Designing a minibinder against a Hyphomicrobium DUF3572 protein

A phenylalanine stands out at this site on the DUF3572 domain-containing protein from an unclassified Hyphomicrobium, in a nonpolar helical patch bordered by acidic residues. The design started as a 93-residue minibinder. All structures and binding outcomes here were predicted in silico, and none was measured.

Target sequence: MCALKADRPKGLTREAAETIAIQAIGFLAEDPNRIGRFMALTGLEPDTLFAGAETAPVQVAVLDYLLSDESLLMVFSGHAALDPPAISAARALLDGAGHGGHD

Starting binder: QILSFFSLNLSSKTRRILLFEIGFRLYISGGLDEEKLKRIIYDKIEKDEELIDYFKEIIRERTDDPEAAEELEEIFEEVVEEYREEREEEEEQ

Folding the sequences together gives this model.
């Protein structure tokens, strides 16, 4: 795997990365304890979380949250049928693209 | 499946369905009130009648509690009725 990374398939589109992040929010929302802990950590209220679900700051925050919790990340990975590297790639794309507008 | 995380053919319907589901789950958990749920349903239809069928399916698949399911279907039907009335008014103009 590592030795053959030079010719990997094209990277994730921005639209796909946003969809992954929105899926992650939905995954957390299935469990009041999970979404509650995320909202408490970020200071987001439910209305603000929903209104921001399509924004890069919220999207990066939810993916960071999952990537920082390996056990939860693996549950989401199985639920969404996504590999952890794809989730990490989505976070990187959204963070770069979302912050690029502020430079 | 080719439509997973690297598809170039992602549709705006997929996104609106996911957003409806988030709003729906936040409502179920008590984080949003009924008026906000109604607004979410109305906005995410966005003049696409096919989404009405998708949203109905989500309610049926994702609501295990029969009382919650009945309440959600009533809310949904009220919004659909309002949406269709406004569409009819627009077409008459």
């Amino acid at each position: 795997m590592c030795a053959l990374k030079a010719d990997r398939p094209k990277g994730l589109t921005r639209e796909a990365a946003e969809t992954i992040a929105i899926q992650a929010i939905g995954f957390l929302a299935e469990d009041p304890n999970r979404i509650g802990r995320f909202m408490a950590l970020t200071g987001l209220e439910p209305d603000t979380l929903f209104a921001g679900a399509e924004t890069a700051p919220v999207q990066v925050a939810v993916l960071d949250y999952l990537l920082s919790d390996e056990s939860l990340l693996m549950v989401f990975s199985g639920h969404a049928a996504l590999d952890p590297p794809a989730i990490s790639a989505a976070r990187a794309l959204l963070d770069g693209a979302g912050h690029g507008g502020h430079d | 499946q080719i439509l997973s995380f690297f598809s170039l053919n992602l549709s705006s319907k997929t996104r609106r369905i996911l957003l409806f589901e988030i709003g729906f789950r936040l409502y179920i958990s008590g984080g949003l009130d009924e008026e906000k749920l109604k607004r979410i349903i109305y906005d995410k239809i966005e003049k696409d009648e096919e989404l009405i069928d998708y949203f109905k399916e989500i309610i049926r698949e994702r609501t295990d509690d029969p009382e919650a399911a009945e309440e959600l279907e009533e809310i949904f039907e009220e919004v659909v009725e309002e949406y269709r009335e406004e569409r009819e008014e627009e077409e008459e103009q």

The binder's first helix laid Leu18, Leu19 and Ile22 across the patch, flanked by Arg15 and Arg25. Its second helix set Ile40 against target Phe50 and Lys36 against target Asp47. Every mutation below was made in the binder, and "the parent" means the best design at that point.

1. The first mutant changed leucine 18 to aspartate, leucine 19 to threonine, arginine 25 to lysine and leucine 26 to lysine, and its predicted recognition of the target was far poorer. No reliable pose emerged. Both Leu18 and Leu19 had rested on target Ile22, so making this face of helix 1 polar probably removed its nonpolar fit, though no single mutation could be blamed.

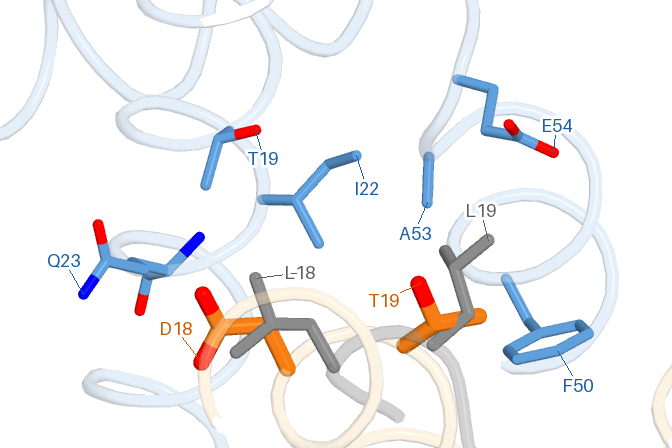
Leucine 18 to aspartate and leucine 19 to threonine, overlaid on the parent's pose near target Ile22, Gln23 and Glu54, with old side chains gray, new ones orange and target residues blue. Only one of the repeated predictions is pictured each time, with dashes for its possible hydrogen bonds; the discussion ignores those that don't recur across predictions.

2. For modelled binding, combining phenylalanine 6 to tyrosine, leucine 10 to glutamine, leucine 32 to histidine and lysine 36 to glutamate was very harmful. The binder could not be placed with confidence. Its Leu32 had lain against target Pro46 and Asp47, and its Lys36 had formed a salt bridge with that aspartate. Reversing the charge plausibly turned attraction into repulsion.

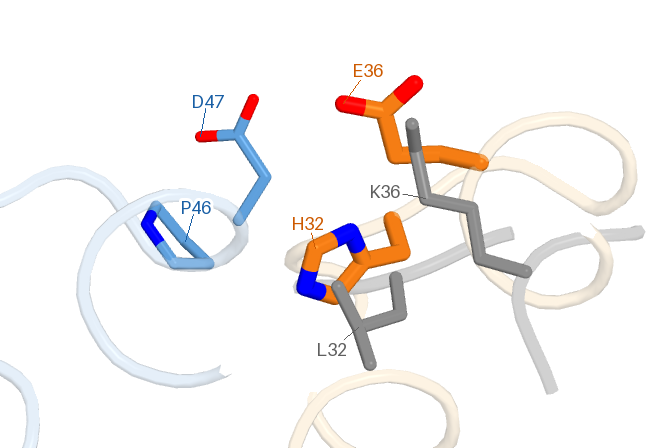
Leucine 32 to histidine and lysine 36 to glutamate, beside target Pro46 and Asp47.

3. In the computational screen, leucine 32 to lysine was predicted to weaken binding. This loop residue lost its hold on target Pro46 and Asp47, and the pose shifted. A lysine might have been expected to pair with the aspartate, but it found no lasting partner, suggesting that the leucine's packing was more useful here than another charge.

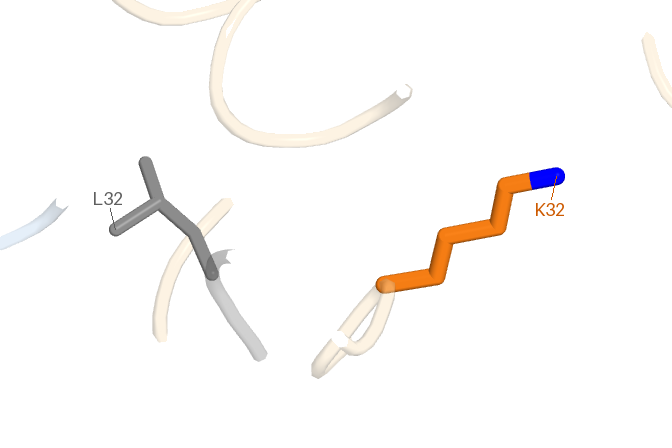
Leucine 32 to lysine, with the parent overlaid on the mutant's pose.

4. With leucine 26 changed to valine, computed binding was far worse. The helix 1 leucine had only grazed target Ile35, Pro46, Leu49 and Phe50, yet the mutant had no dependable pose. Such light contacts hardly explained the loss. Valine is shorter and β-branched, so it may have fallen short of this nonpolar cluster or unsettled the helix.

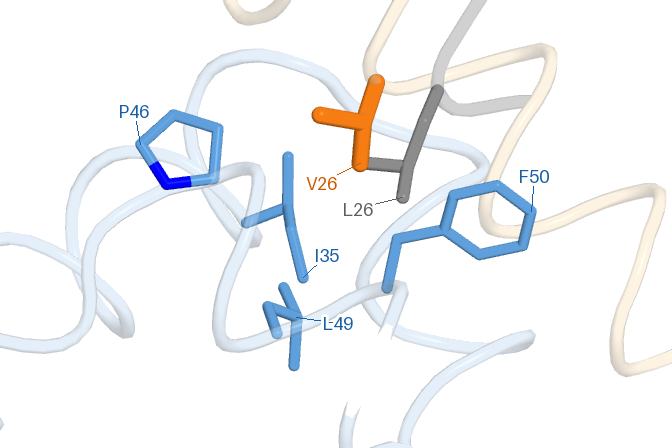
Leucine 26 to valine, near target Ile35, Pro46, Leu49 and Phe50.

5. In the mutant carrying phenylalanine 5 to tyrosine, arginine 15 to histidine, leucine 26 to valine and lysine 44 to glycine, predicted recognition was far poorer. No convincing complex formed. Binder Arg15 had made salt bridges to target Glu18 and Glu54, which a shorter, mostly neutral histidine would struggle to replace. However, the valine had already caused a large loss alone, so the cost of the other mutations remained unknown.

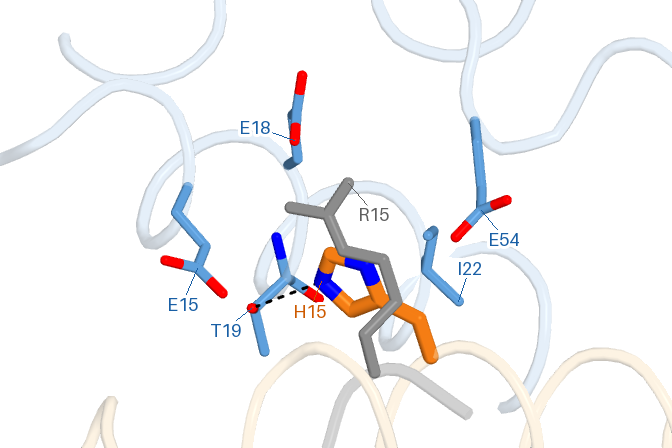
Arginine 15 to histidine, near target Glu18, Ile22 and Glu54.

6. For predicted binding, lysine 44 to phenylalanine was beneficial, and this mutant became the parent. The helix 2 lysine had brushed target Phe50 and Glu54, while the phenylalanine made no consistent target contact. The contacts therefore did not explain the gain, although the ring might have helped the binder's own packing.

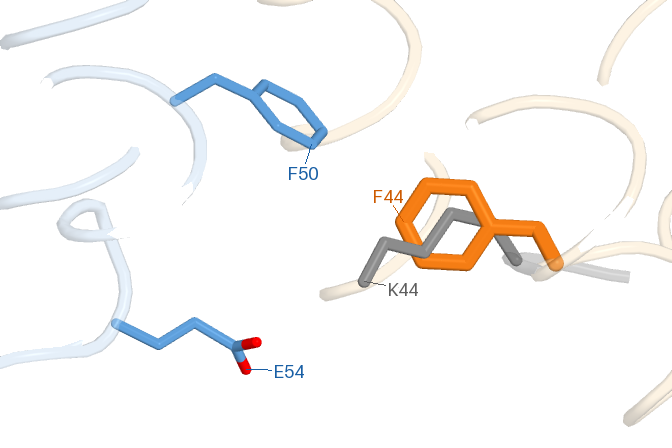
Lysine 44 to phenylalanine, with target Phe50 and Glu54.

7. Leucine 18 to threonine was predicted to weaken binding. From helix 1, the leucine had covered target Ile22 and Gln23, whereas threonine reached only the isoleucine. A small, polar side chain probably buried less of this surface, and threonine is also less suited to a helix.

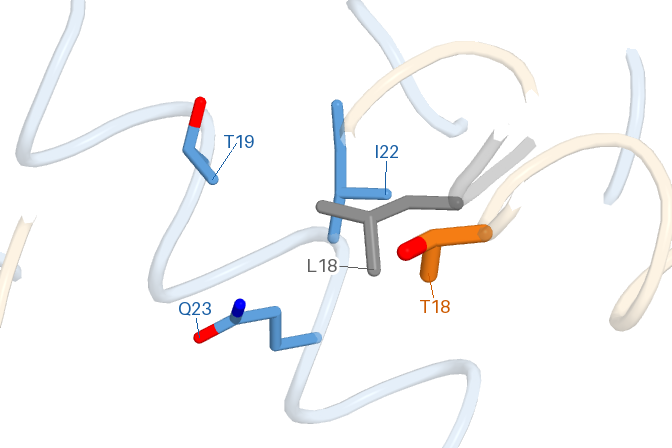
Leucine 18 to threonine, beside target Thr19, Ile22 and Gln23.

8. Under phenylalanine 6 to lysine, leucine 19 to histidine, isoleucine 22 to arginine and isoleucine 40 to methionine, modelled binding was far worse. The binder's position became uncertain. Its Ile22 had sat in the middle of the patch, against target Ile22, Ile25, Gly26 and Phe50. A long, charged arginine seemed a poor match there, though the changes at 19 and 40 also affected packing positions.

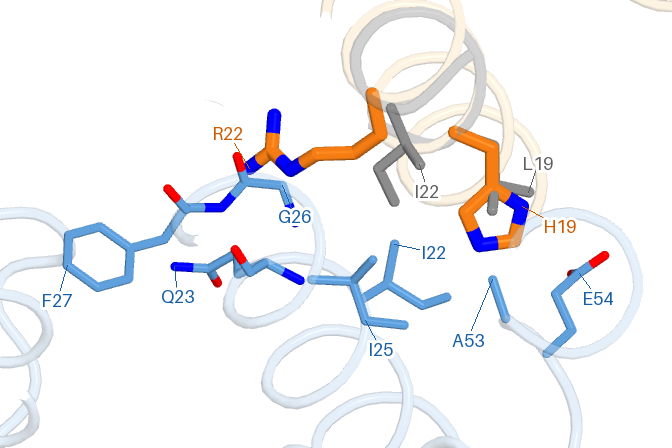
Isoleucine 22 to arginine and leucine 19 to histidine, overlaid on the parent's pose near target Ile22, Ile25, Gly26 and Glu54.

9. In the mutant combining phenylalanine 6 to glutamate, serine 29 to glutamine, aspartate 33 to serine and arginine 87 to lysine, predicted recognition was better. All four joined Phe44 in the new parent. On helix 1, Gln29 kept the serine's contact with target Pro32 and added a hydrogen bond to the backbone of target Ala29. Binder position 6 lost its contact with target Gln23, and positions 33 and 87 stayed out of the interface. The longer reach of glutamine was a plausible source of the gain, but it was never tested alone.

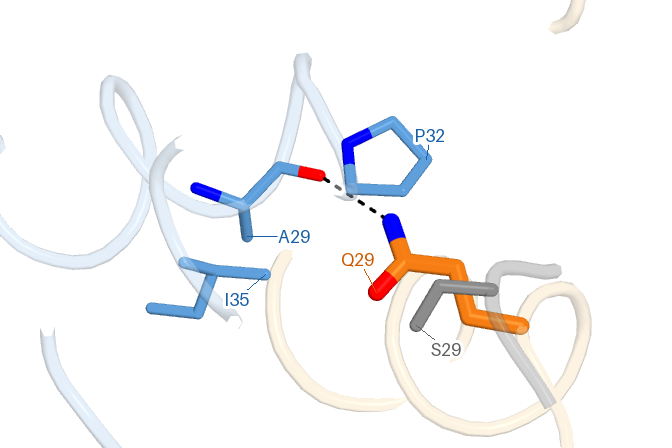
Serine 29 to glutamine, near target Ala29, Pro32 and Ile35.

10. For computed binding, the set of phenylalanine 5 to glutamine, leucine 10 to phenylalanine, arginine 25 to tyrosine and lysine 36 to isoleucine was very harmful. Binder Tyr25 still lay against target Ala29 and Glu30, and Ile36 touched target Asp47 but could not form the lysine's salt bridge. The parent's bridge from Arg62, on helix 3, to target Glu30 also disappeared. Poorer charge pairing along the acidic border probably contributed.

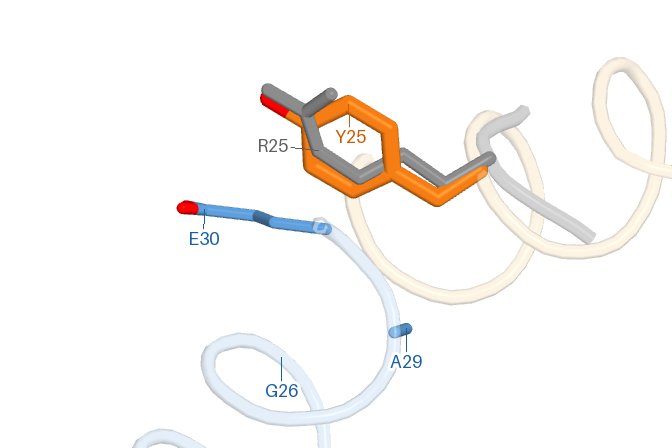
Arginine 25 to tyrosine, beside target Gly26, Ala29 and Glu30.

11. Together, leucine 10 to isoleucine, arginine 25 to tyrosine, leucine 32 to phenylalanine and lysine 36 to arginine were predicted to weaken binding greatly. The contacts offered little explanation. Binder Arg36 kept the bridge to target Asp47, Phe32 added packing against target Pro46 and Phe50, and Tyr25 retained the arginine's neighbours. The tyrosine, shared with the previous mutant, was a suspect because it removed a positive charge near target Glu30.

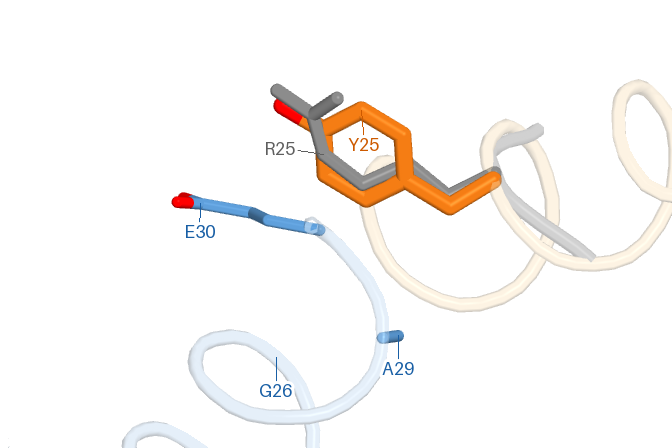
Arginine 25 to tyrosine in this mutant, with target Gly26, Ala29 and Glu30.

12. With glutamate 6 to phenylalanine, leucine 10 to valine, leucine 19 to lysine and arginine 62 to isoleucine, expected binding was worse. Binder Lys19 lay against target Phe50 and Glu54 without forming a salt bridge, and gave up the leucine's contact with target Ile22. Position 62 lost its bridge to target Glu30, and binder Arg15 lost a hydrogen bond to the backbone of target Glu15. Any of these could have mattered.

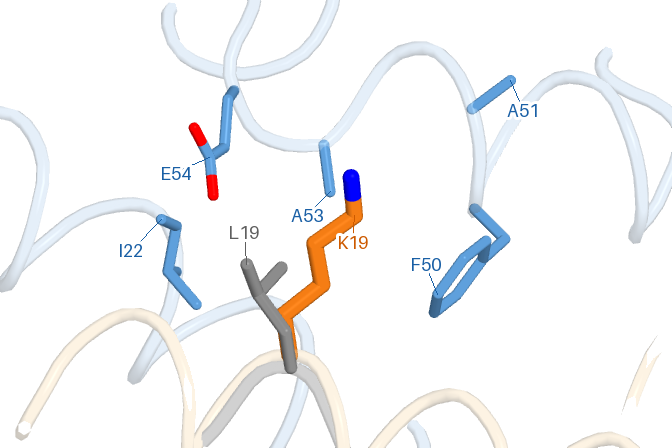
Leucine 19 to lysine, near target Ile22, Phe50 and Glu54.

13. In the mutant with isoleucine 22 to alanine, glycine 31 to tyrosine, lysine 36 to valine and isoleucine 40 to tyrosine, modelled recognition was far poorer. Both tyrosines made hydrogen bonds to the target backbone, and the loop's Tyr31 settled against target Ile35, Met39 and Pro46. But binder Ala22 only skimmed the central patch, Val36 could not bridge to target Asp47, and Arg15 lost its bridge to target Glu54. The added contacts apparently could not offset these losses.

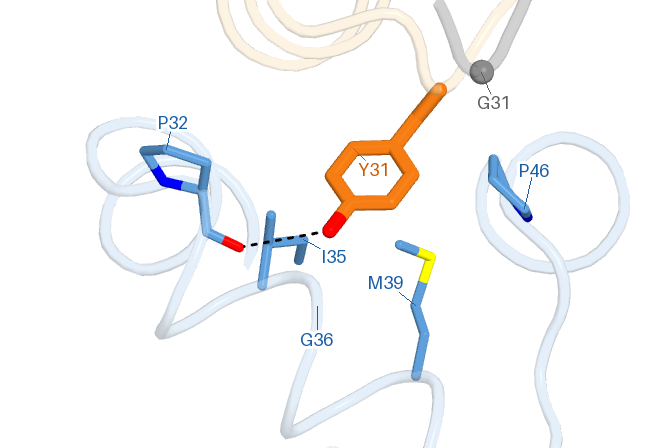
Glycine 31 to tyrosine, near target Pro32, Ile35, Met39 and Pro46.

14. For predicted binding, combining arginine 25 to alanine, leucine 26 to tryptophan, glutamine 29 to phenylalanine and lysine 36 to leucine was very harmful. No trustworthy pose remained. The mutations removed positive charges near target Glu30 and Asp47, along with the amide that had bonded to target Ala29. Two large rings on helix 1 may also have crowded the interface.

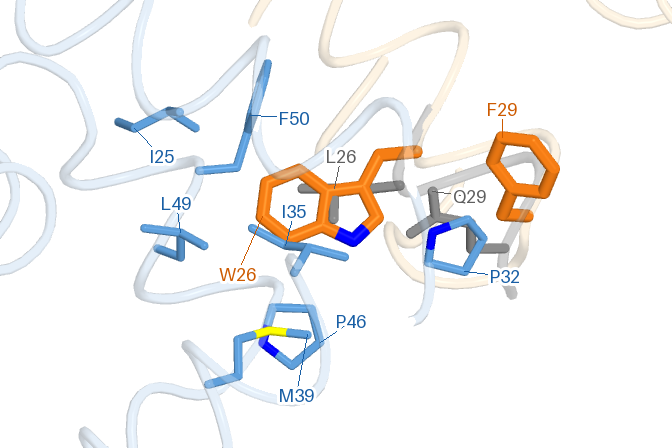
Leucine 26 to tryptophan and glutamine 29 to phenylalanine, near target Pro32, Ile35, Pro46 and Phe50.

15. In the screen, arginine 25 to lysine was predicted to weaken binding. The lysine kept the contacts with target Ala29 and Glu30 and even formed a salt bridge to the glutamate, but binder Arg62 lost its own bridge to that residue. The lysine may have competed for the same carboxylate, costing helix 3 its attachment.

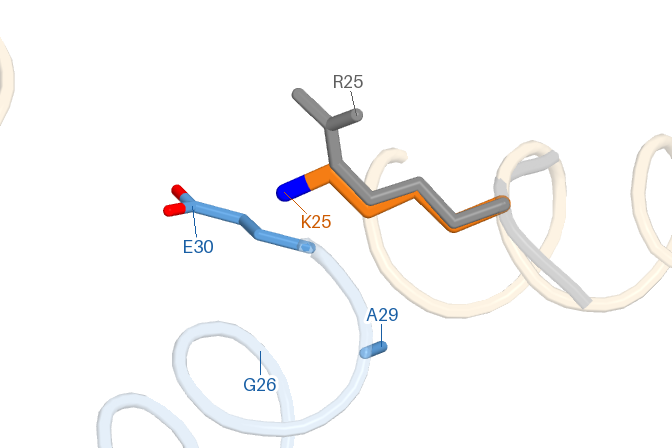
Arginine 25 to lysine, beside target Gly26, Ala29 and Glu30.

16. Under phenylalanine 5 to isoleucine, glutamate 6 to glutamine, leucine 8 to isoleucine and leucine 26 to asparagine, computed binding was far worse. The complex could not be modelled reliably. The three loop positions had touched the target lightly at most. Suspicion fell on binder position 26, already shown to be sensitive, where a polar amide replaced the leucine facing target Pro46 and Phe50.

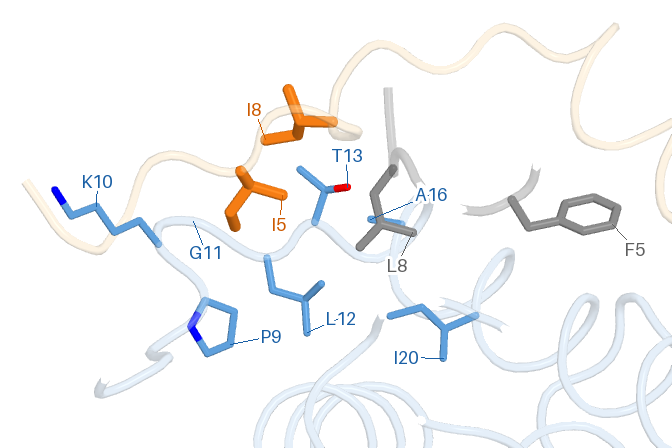
Phenylalanine 5 to isoleucine and leucine 8 to isoleucine, overlaid on the parent's pose near target Leu12, Ala16 and Ile20.

17. In the mutant carrying leucine 10 to asparagine, leucine 18 to methionine, isoleucine 22 to methionine and leucine 26 to methionine, predicted recognition was far poorer. All three helix 1 methionines met the target, with Met26 pressing against target Met39, Pro46 and Phe50. Meanwhile, binder Arg25 left target Ala29 and Glu30, and Arg15 lost its bridge to target Glu54. The longer, more flexible side chains may have changed how the helix sat.

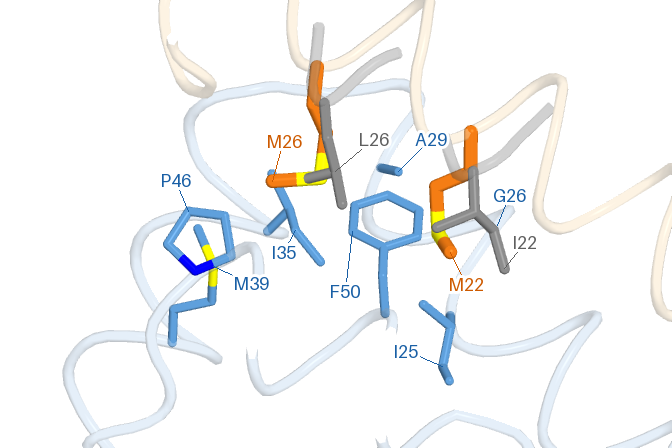
Isoleucine 22 to methionine and leucine 26 to methionine, near target Ile25, Met39, Pro46 and Phe50.

The best design overall was mutant 9, predicted to bind far better than the start and modelled with a confident interface. It carried phenylalanine 6 to glutamate, serine 29 to glutamine, aspartate 33 to serine, lysine 44 to phenylalanine and arginine 87 to lysine.

Final binder: QILSFESLNLSSKTRRILLFEIGFRLYIQGGLSEEKLKRIIYDFIEKDEELIDYFKEIIRERTDDPEAAEELEEIFEEVVEEYREEKEEEEEQ

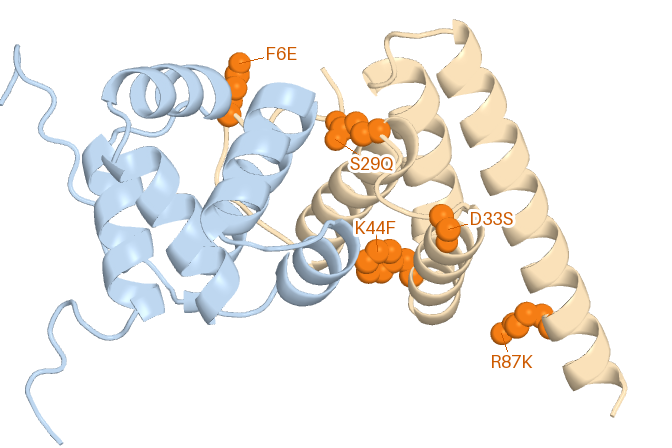
The final complex, with the target pale blue, the binder pale orange and side chains that differ from the start shown as orange spheres.

For this target, the predictions favored an aliphatic centre, with binder Leu18, Leu19, Ile22 and Ile40 covering the patch around target Ile22, Ile25, Gly26 and Phe50. Single mutations supported leucine at binder positions 18, 26 and 32, arginine over lysine at 25, and phenylalanine over lysine at 44. Evidence for the other positions came from contacts and combined mutations.

Around that centre, the favored design matched the acidic border with positive charges: Arg15 for target Glu18 and Glu54, Lys36 for target Asp47, and Arg25 and Arg62 for target Glu30. Its Gln29 supplied a hydrogen bond to the target backbone. The predictions argued against making the central residues polar or small, replacing Leu26, or trading the border's salt bridges for extra packing.